Scientist: The target is a Streptomyces protein containing a molybdenum cofactor oxidoreductase dimerisation domain, and this sequence may be just one domain of it: MASQGLPLLFPRYDVPTDGMKTVPAKNGQRIGLAATGHAGYAPGQLTAAKVSFSYDGGETWHAATTAQQGGRWSATVDHADAAGESVTLRTELADANGTSVVQTVDDAYAVR

The starting design is an 88-residue minibinder: SKKRKKITPEEFFNKLLPVIKGMSEEEQKALQEDLKQKLERYDEFYGDDPNVTEEELLEIVDDYFDGYEDEIKKILFEVMKEYKKQLQ

Modelled complex:
């Protein structure tokens, strides 16, 4: 049985991909960020978000800018020169209860 | 009911017909499928949040439909506003 009441965060992403799971090769691409809890844990408001992206499976990383607007978090990634690349995301989130998570998503999307 | 949808992609695509007549049949089909996927994505990420503002929705639509002409995005924004209302 999965632990109930443990303060665990699960990141959620809104990456505006097309039907082939790609985003355009542009700077300023926005990604929505949120978190859900596990079975019985209700996350606090997110207080920190850090997002990094990699084109080489996590060997080198570029920082995304993160922002909070109206209680919603987003990251902005720059892919203008990256057409054809597959993107790995690394996301670190923290909530107001002191719970945090680091998640890496290999091949989260591609750049067209 | 398990078969009922509040809003169908076809219903919303029909609101676009006056604007998209210059598009090929294949472009129209691509837009219809894209709209379907984006409405499902919106519902999944924002569907139970009554506090999405009109300004936020404009930004979401601009991101979701990057690459479309501004006139088409304007209509897609109106479609998404109606979709949002129907989720309430």
């Amino acid at each position: 049985m999965a632990s109930q009441g443990l303060p665990l965060l699960f990141p959620r992403y809104d990456v505006p991909t097309d039907g082939m799971k790609t985003v355009p090769a542009k700077n300023g691409q926005r990604i929505g960020l949120a978190a859900t809890g596990h079975a019985g844990y209700a996350p606090g408001q997110l207080t920190a978000a850090k997002v990094s992206f990699s084109y080489d499976g996590g060997e080198t990383w570029h920082a995304a800018t993160t922002a909070q607007q109206g209680g919603r978090w987003s990251a902005t990634v720059d892919h203008a020169d990256a057409a054809g690349e597959s993107v790995t995301l690394r996301t670190e989130l923290a909530d107001a209860n002191g719970t945090s998570v680091v998640q890496t998503v290999d091949d989260a999307y591609a750049v067209r | 009911s398990k078969k009922r949808k509040k809003i169908t992609p076809e219903e919303f695509f029909n609101k676009l017909l006056p604007v998209i007549k210059g598009m090929s049949e294949e472009e129209q089909k691509a837009l219809q499928e894209d709209l379907k996927q984006k409405l499902e994505r919106y519902d999944e990420f924002y569907g139970d949040d009554p506090n999405v503002t009109e300004e936020e929705l404009l930004e979401i639509v601009d991101d979701y439909f990057d690459g479309y002409e501004d006139e088409i995005k304007k209509i897609l924004f109106e479609v998404m506003k109606e979709y949002k209302k129907q989720l309430q």

What is the site like?

Colleague: The target's strands contribute R12, Y13, D14, Q29, R30, G32, L33, A34, Q69 and R72, and its loops add P16, T17, D18, G19, P24, K26 and R112. All the structures and binding effects we discuss are computed, not measured.

Scientist: The starting design is our initial parent sequence. What does R41F do in the binder's second helix?

Colleague: The parent cannot be placed reliably on the target, so R41 has no known partner. The change is disfavored by the calculation. The variant's position is uncertain too, leaving no contacts to explain why.

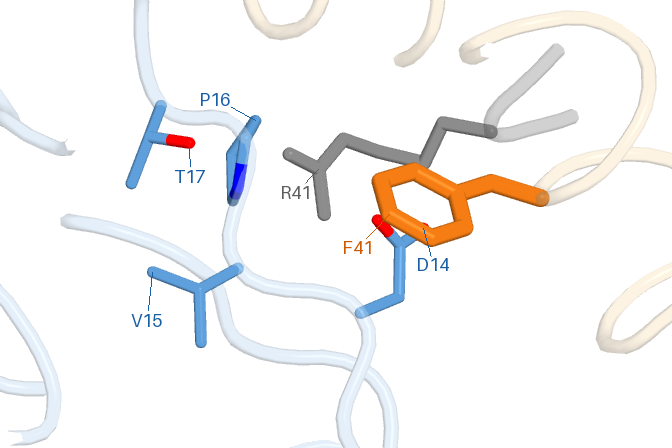
R41F near target D14, V15, P16 and T17, with the old side chain gray, the new one orange and target residues blue. These views use one predicted model apiece and draw its polar contacts as dashes; the description keeps to bonds found in a majority of the models.

Scientist: And Y64Q, in the third helix?

Colleague: Y64 likewise has no dependable contacts yet. Glutamine is predicted to weaken binding. Losing the aromatic ring may matter, but with the variant's placement unresolved, that is a guess.

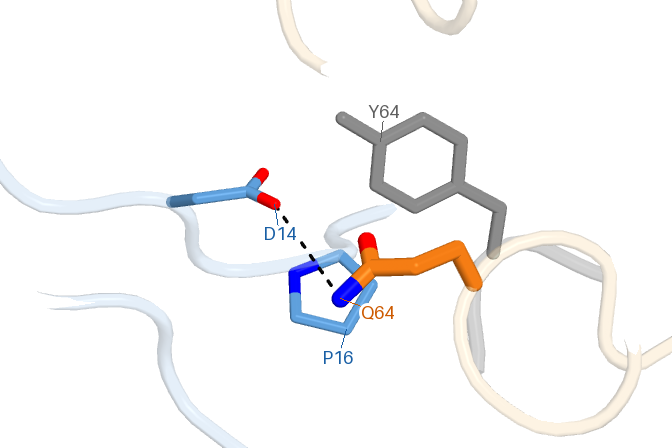
Y64Q beside target D14 and P16.

Scientist: What about the same swap in the second helix, Y46Q?

Colleague: We cannot tell what Y46 touches either. The calculation disfavors this variant, and again offers no trustworthy arrangement from which to read a cause.

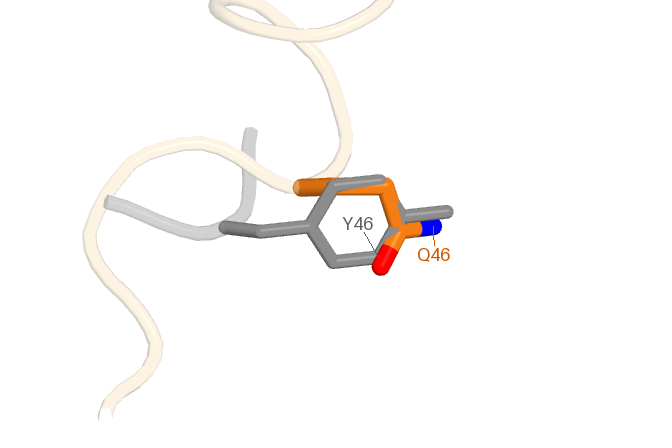
Y46Q, with the old binder overlaid on the new pose and no target residue near enough to draw.

Scientist: E59K reverses a charge in the third helix. Does that register?

Colleague: E59's partners are unknown at this stage, and predicted binding stays about the same. The docking remains uncertain, so this says little about charge preference. We keep the starting sequence.

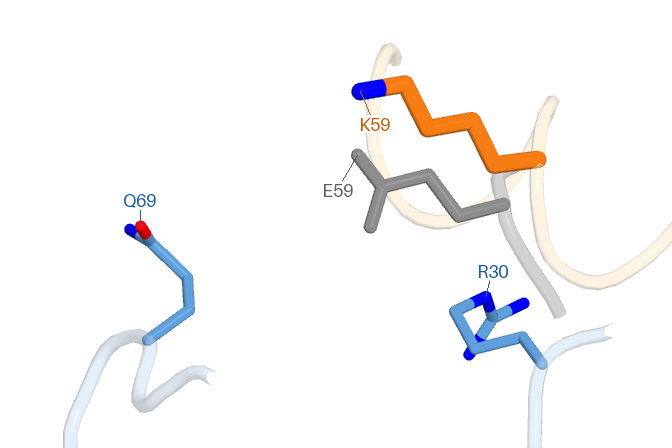
E59K with target R30 and Q69.

Scientist: How about D43L, in the second helix?

Colleague: D43 has no assignable partner. This change is favored by the calculation, and the variant becomes the parent sequence. L43 makes no consistent contact with the target, so any benefit is probably indirect. Leucine suits a helix better than aspartate does, and it removes a charge from an acidic stretch.

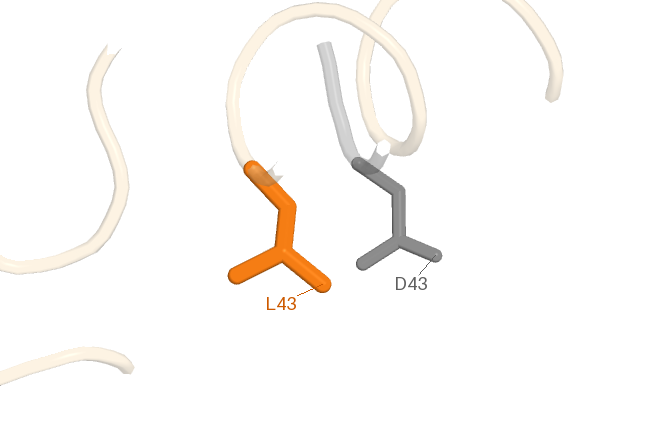
D43L, with no target residue close enough to show.

Scientist: G67Y puts a ring in the loop after the third helix, where glycine has no lasting target contact. What happens?

Colleague: It is predicted to strengthen binding greatly, and joins the parent sequence. Y67 hydrogen-bonds to the backbone of target T17 and rests against D18 and R112. Tyrosine probably suits this polar patch by offering both a broad surface and a hydroxyl. The gain comes even though binder D63 loses a salt bridge to target R30.

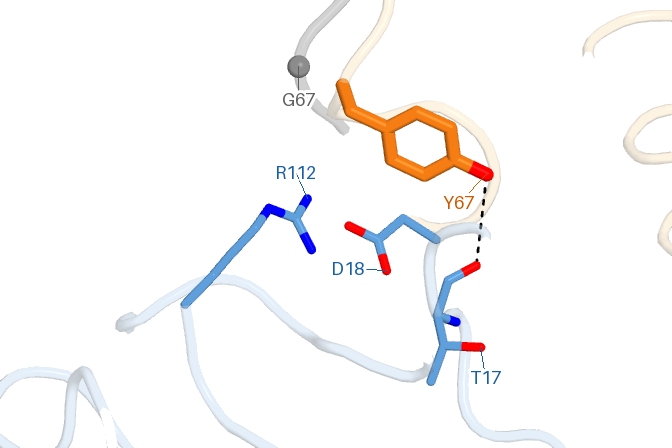
G67Y among target T17, D18 and R112.

Scientist: Back at position 43, leucine isn't engaging the target. What does L43N do?

Colleague: Predicted binding hardly changes, so leucine stays. Asparagine doesn't engage the target either. Since a small polar residue does about as well, the earlier gain may owe more to removing aspartate than to adding leucine.

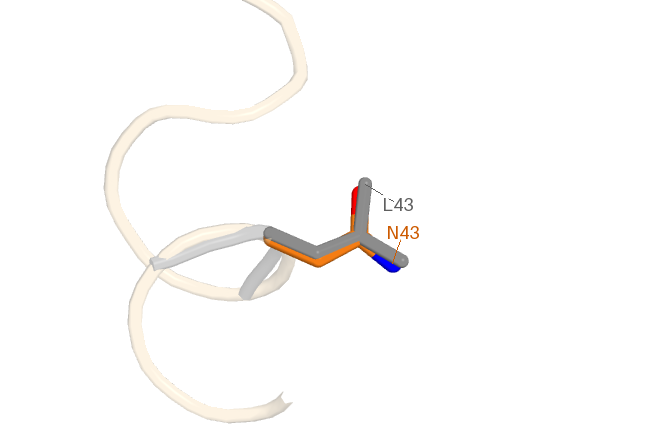
L43N, with no target residue within drawing range.

Scientist: Take R41Q, F45A and E59G together. What do the old residues touch?

Colleague: Binder R41 lies against target D14, forms a salt bridge with it and hydrogen-bonds to the V15 backbone. F45 nestles against target R12, Y13, D14, G32, L33 and A34, while E59 only grazes R30. The combination is strongly disfavored by the calculation, and the binder's placement becomes unreliable. Stripping away the F45 ring is a plausible cause, but the changes cannot be separated.

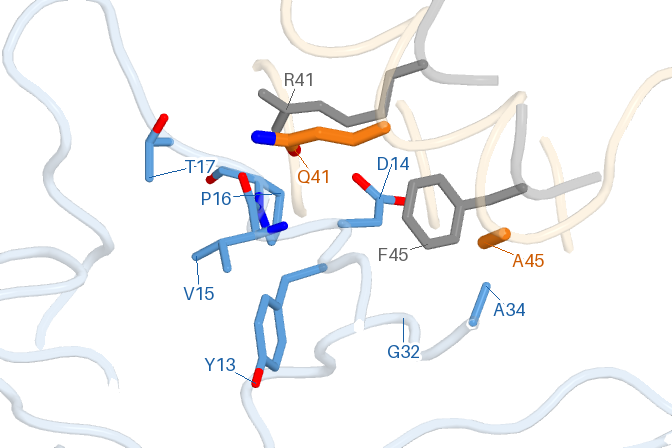
F45A and R41Q overlaid on the earlier design's pose, near target Y13, D14, V15, P16, T17, G32 and A34.

Scientist: And F12M, R41N and M80Y?

Colleague: Binder F12 and M80, in the first and fourth helices, make no regular contact, while R41 holds target D14 and V15. This variant is predicted to strengthen binding, and all three changes enter the parent sequence. N41 hydrogen-bonds to D14, so a neutral amide can partner that acid. M12 and Y80 stay off the interface, though they might affect the binder's fold. No single change can claim the gain.

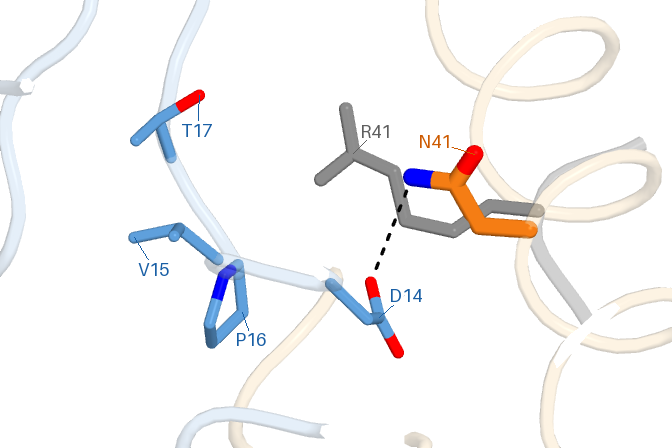
R41N alongside target D14, V15, P16 and T17.

Scientist: What about F45W with E56K and D66E?

Colleague: F45 covers its patch of target strands. E56, in the third helix, forms salt bridges with target R30 and R72, and loop residue D66 meets P24 and pairs with R112. The calculation disfavors the set heavily, and no dependable binding arrangement remains. Lysine could be repelled by the arginines, tryptophan could be too bulky, or the longer acid could be misaligned.

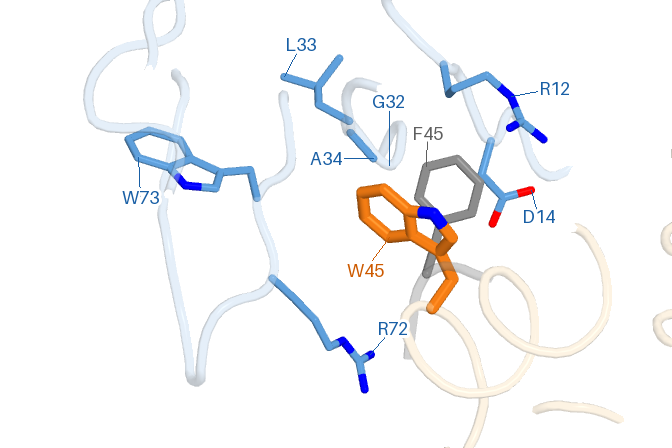
F45W with target R12, D14, G32, L33, A34, R72 and W73.

Scientist: Binder D63, in the third helix, now touches target P16 and forms a salt bridge with K26. How does D63W fare?

Colleague: It is predicted to weaken binding sharply. W63 lies against target D14, P16, R30 and I31 and hydrogen-bonds to the R30 backbone. Binder K38 also gains contact with P16, and E44 with R12. But the K26 bridge goes, binder E56 and E59 lose their bridges to R30, and Y64 leaves P16. The bulky ring seems to win its contacts by disrupting more useful ones.

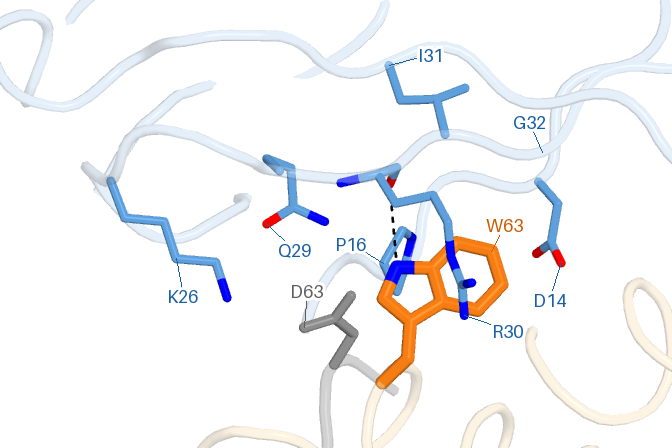
D63W amid target D14, P16, K26, Q29, R30, I31 and G32.

Scientist: Suppose we combine M12K, F45L and Y67G.

Colleague: Binder M12 is off the interface, F45 sits on the target's strands, and Y67 touches target T17, D18 and R112, with its hydrogen bond to the T17 backbone. The variant is strongly disfavored and can no longer be positioned with confidence. Undoing the helpful G67Y could explain much of that, so leucine at 45 cannot be judged alone.

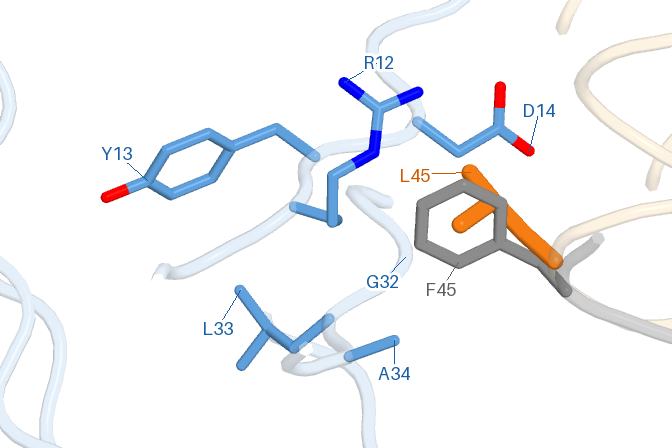
F45L superimposed on the earlier design's pose, with target R12, Y13, D14, G32, L33 and A34.

Scientist: And Y64F, Y67G and Y83F?

Colleague: Y64 hydrogen-bonds to target D14 and leans on D14 and P16. Y67 holds the T17 loop, and Y83, in the fourth helix, has no persistent partner on the target. Predicted binding is much weaker, with the docking unresolved. Phenylalanine cannot make Y64's side-chain hydrogen bond, but the loss of Y67 again clouds the attribution.

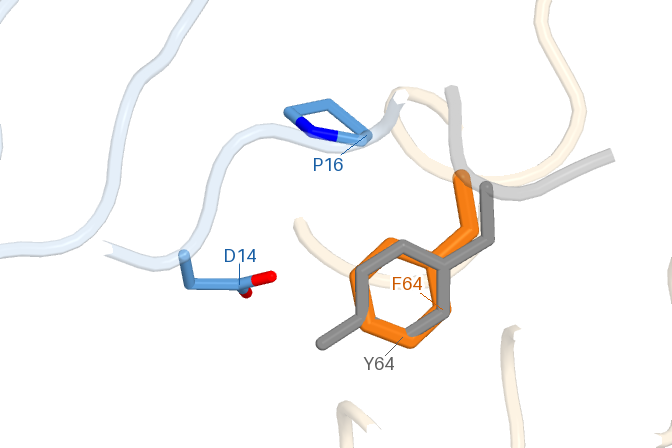
Y64F next to target D14 and P16.

Scientist: Binder G22 is in a loop with no stable target contact. Does G22N matter?

Colleague: The calculation is essentially indifferent, and glycine stays. Asparagine finds no partner either, and probably tolerates the loop's shape.

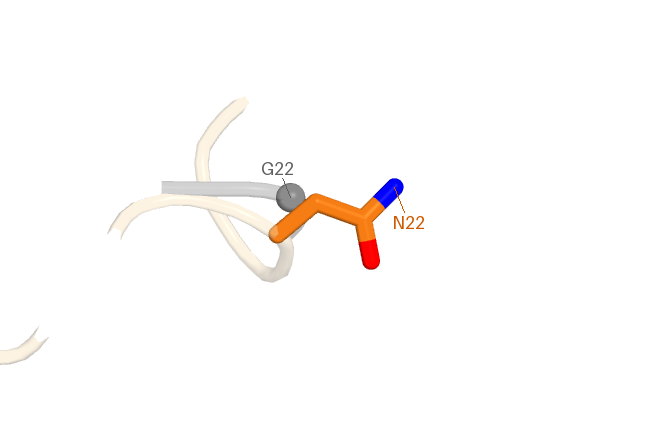
G22N, with no target residue nearby to display.

Scientist: E44, in the binder's second helix, forms a salt bridge with target R12. What follows from E44P?

Colleague: Binding is predicted to weaken substantially, and the model no longer settles on a position. Proline removes the charge and probably distorts the helix right beside F45. Either effect could contribute.

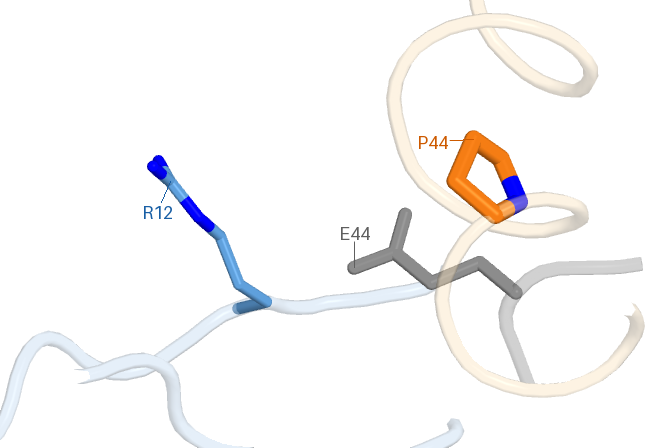
E44P and target R12.

Scientist: What about Q32R, earlier in that helix?

Colleague: Binder Q32 has no sustained contact with the target. The change is about neutral in the calculation and is not kept. Arginine gains no partner. Binder Y67 loses its close fit against target T17, apparently at little cost.

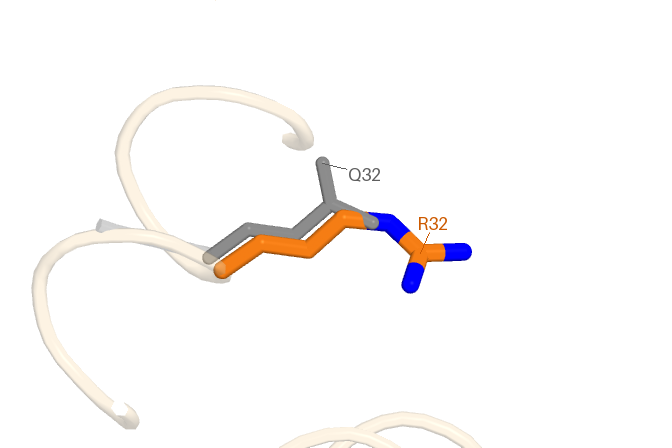
Q32R, with no target residue close enough to appear.

Scientist: D66Y replaces the loop aspartate that touches target P24 and pairs with R112. How does it compare?

Colleague: It is disfavored by the calculation. Y66 still meets P24, but the salt bridge disappears, and neighboring Y67 loses both its hydrogen bond and its packing with target T17. The aspartate may therefore help position the loop as well as match the arginine's charge.

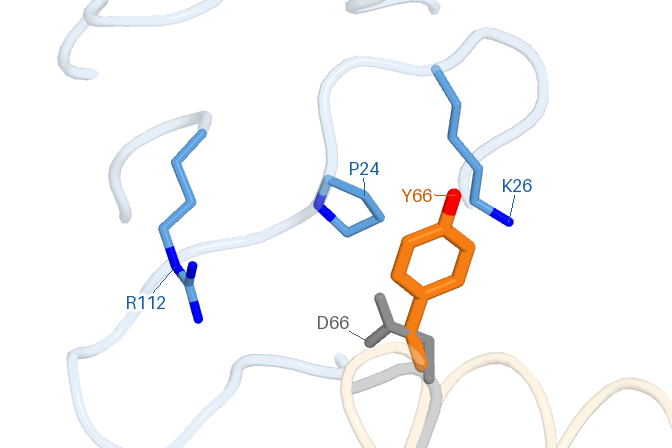
D66Y near target P24, K26 and R112.

Scientist: And F45Y, D63F and D66Q together?

Colleague: F45 lies on the strand patch, D63 contacts target P16 and K26, and D66 contacts P24 and R112. This variant is predicted to weaken binding greatly, and its placement is uncertain. It removes the acids facing K26 and R112 and adds a hydroxyl to a possibly snug ring. Any of these could be responsible.

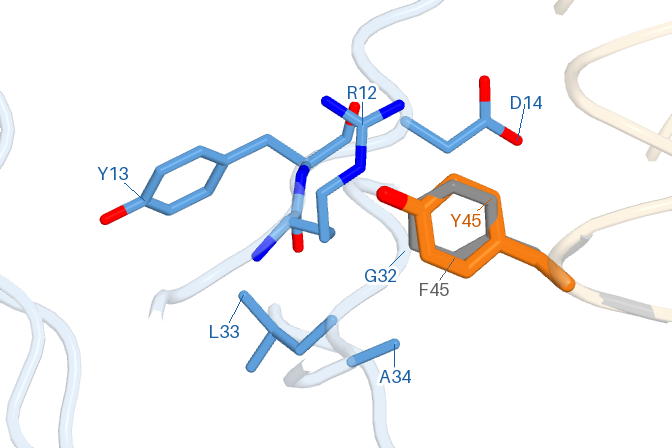
F45Y laid over the earlier design's pose, with target R12, Y13, D14, G32, L33 and A34.

Scientist: Which design comes out best overall?

Colleague: The one carrying F12M, R41N, D43L, G67Y and M80Y. It is strongly favored over the start, and its interface is confidently predicted. Its sequence is: SKKRKKITPEEMFNKLLPVIKGMSEEEQKALQEDLKQKLENYLEFYGDDPNVTEEELLEIVDDYFDYYEDEIKKILFEVYKEYKKQLQ

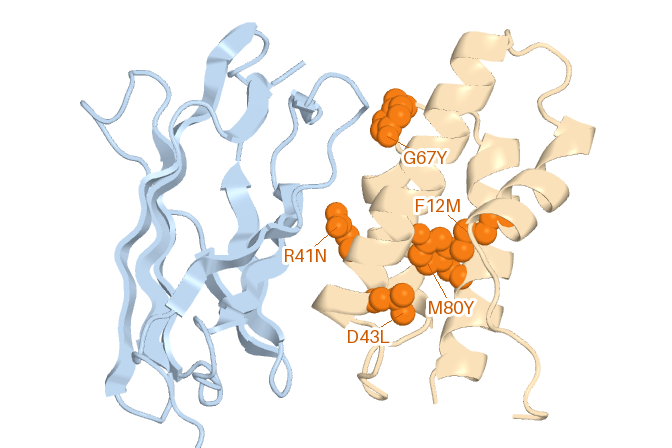
The whole final complex, with the target pale blue, the binder pale orange and side chains that differ from the start as orange spheres.

Scientist: So what does this target want from a binder?

Colleague: The predictions favor aromatic side chains in specific places, surrounded by acids that meet the target's positive charges. Tyrosine at binder position 67, reaching target T17, D18 and R112, has the clearest support. F45 covers the strands around target Y13 and L33. Every variant replacing it fares far worse, though always with other changes present. Y64 meets target D14 and P16, and Y46 rests on R72. Hydrogen-bond donors complete the fit, with binder N41 facing target D14 and binder K38 reaching the T17 backbone.

Among the binder's acids, E44 pairs with target R12, D49 with R72, E56 with R30 and R72, E59 with R30, D63 with K26, and D66 with R112. Their individual importance is less certain, especially for D49 and E59. Binder positions 22 and 32 tolerate the changes tried, and 43 accepts either neutral residue.

The predictions argue against aspartate at 43, proline at 44, glutamine at 46 or 64, glycine at 67, and trading the acids at 63 or 66 for bulky rings. A ring is favored where it adds contacts while leaving most of the surrounding charge pairs in place.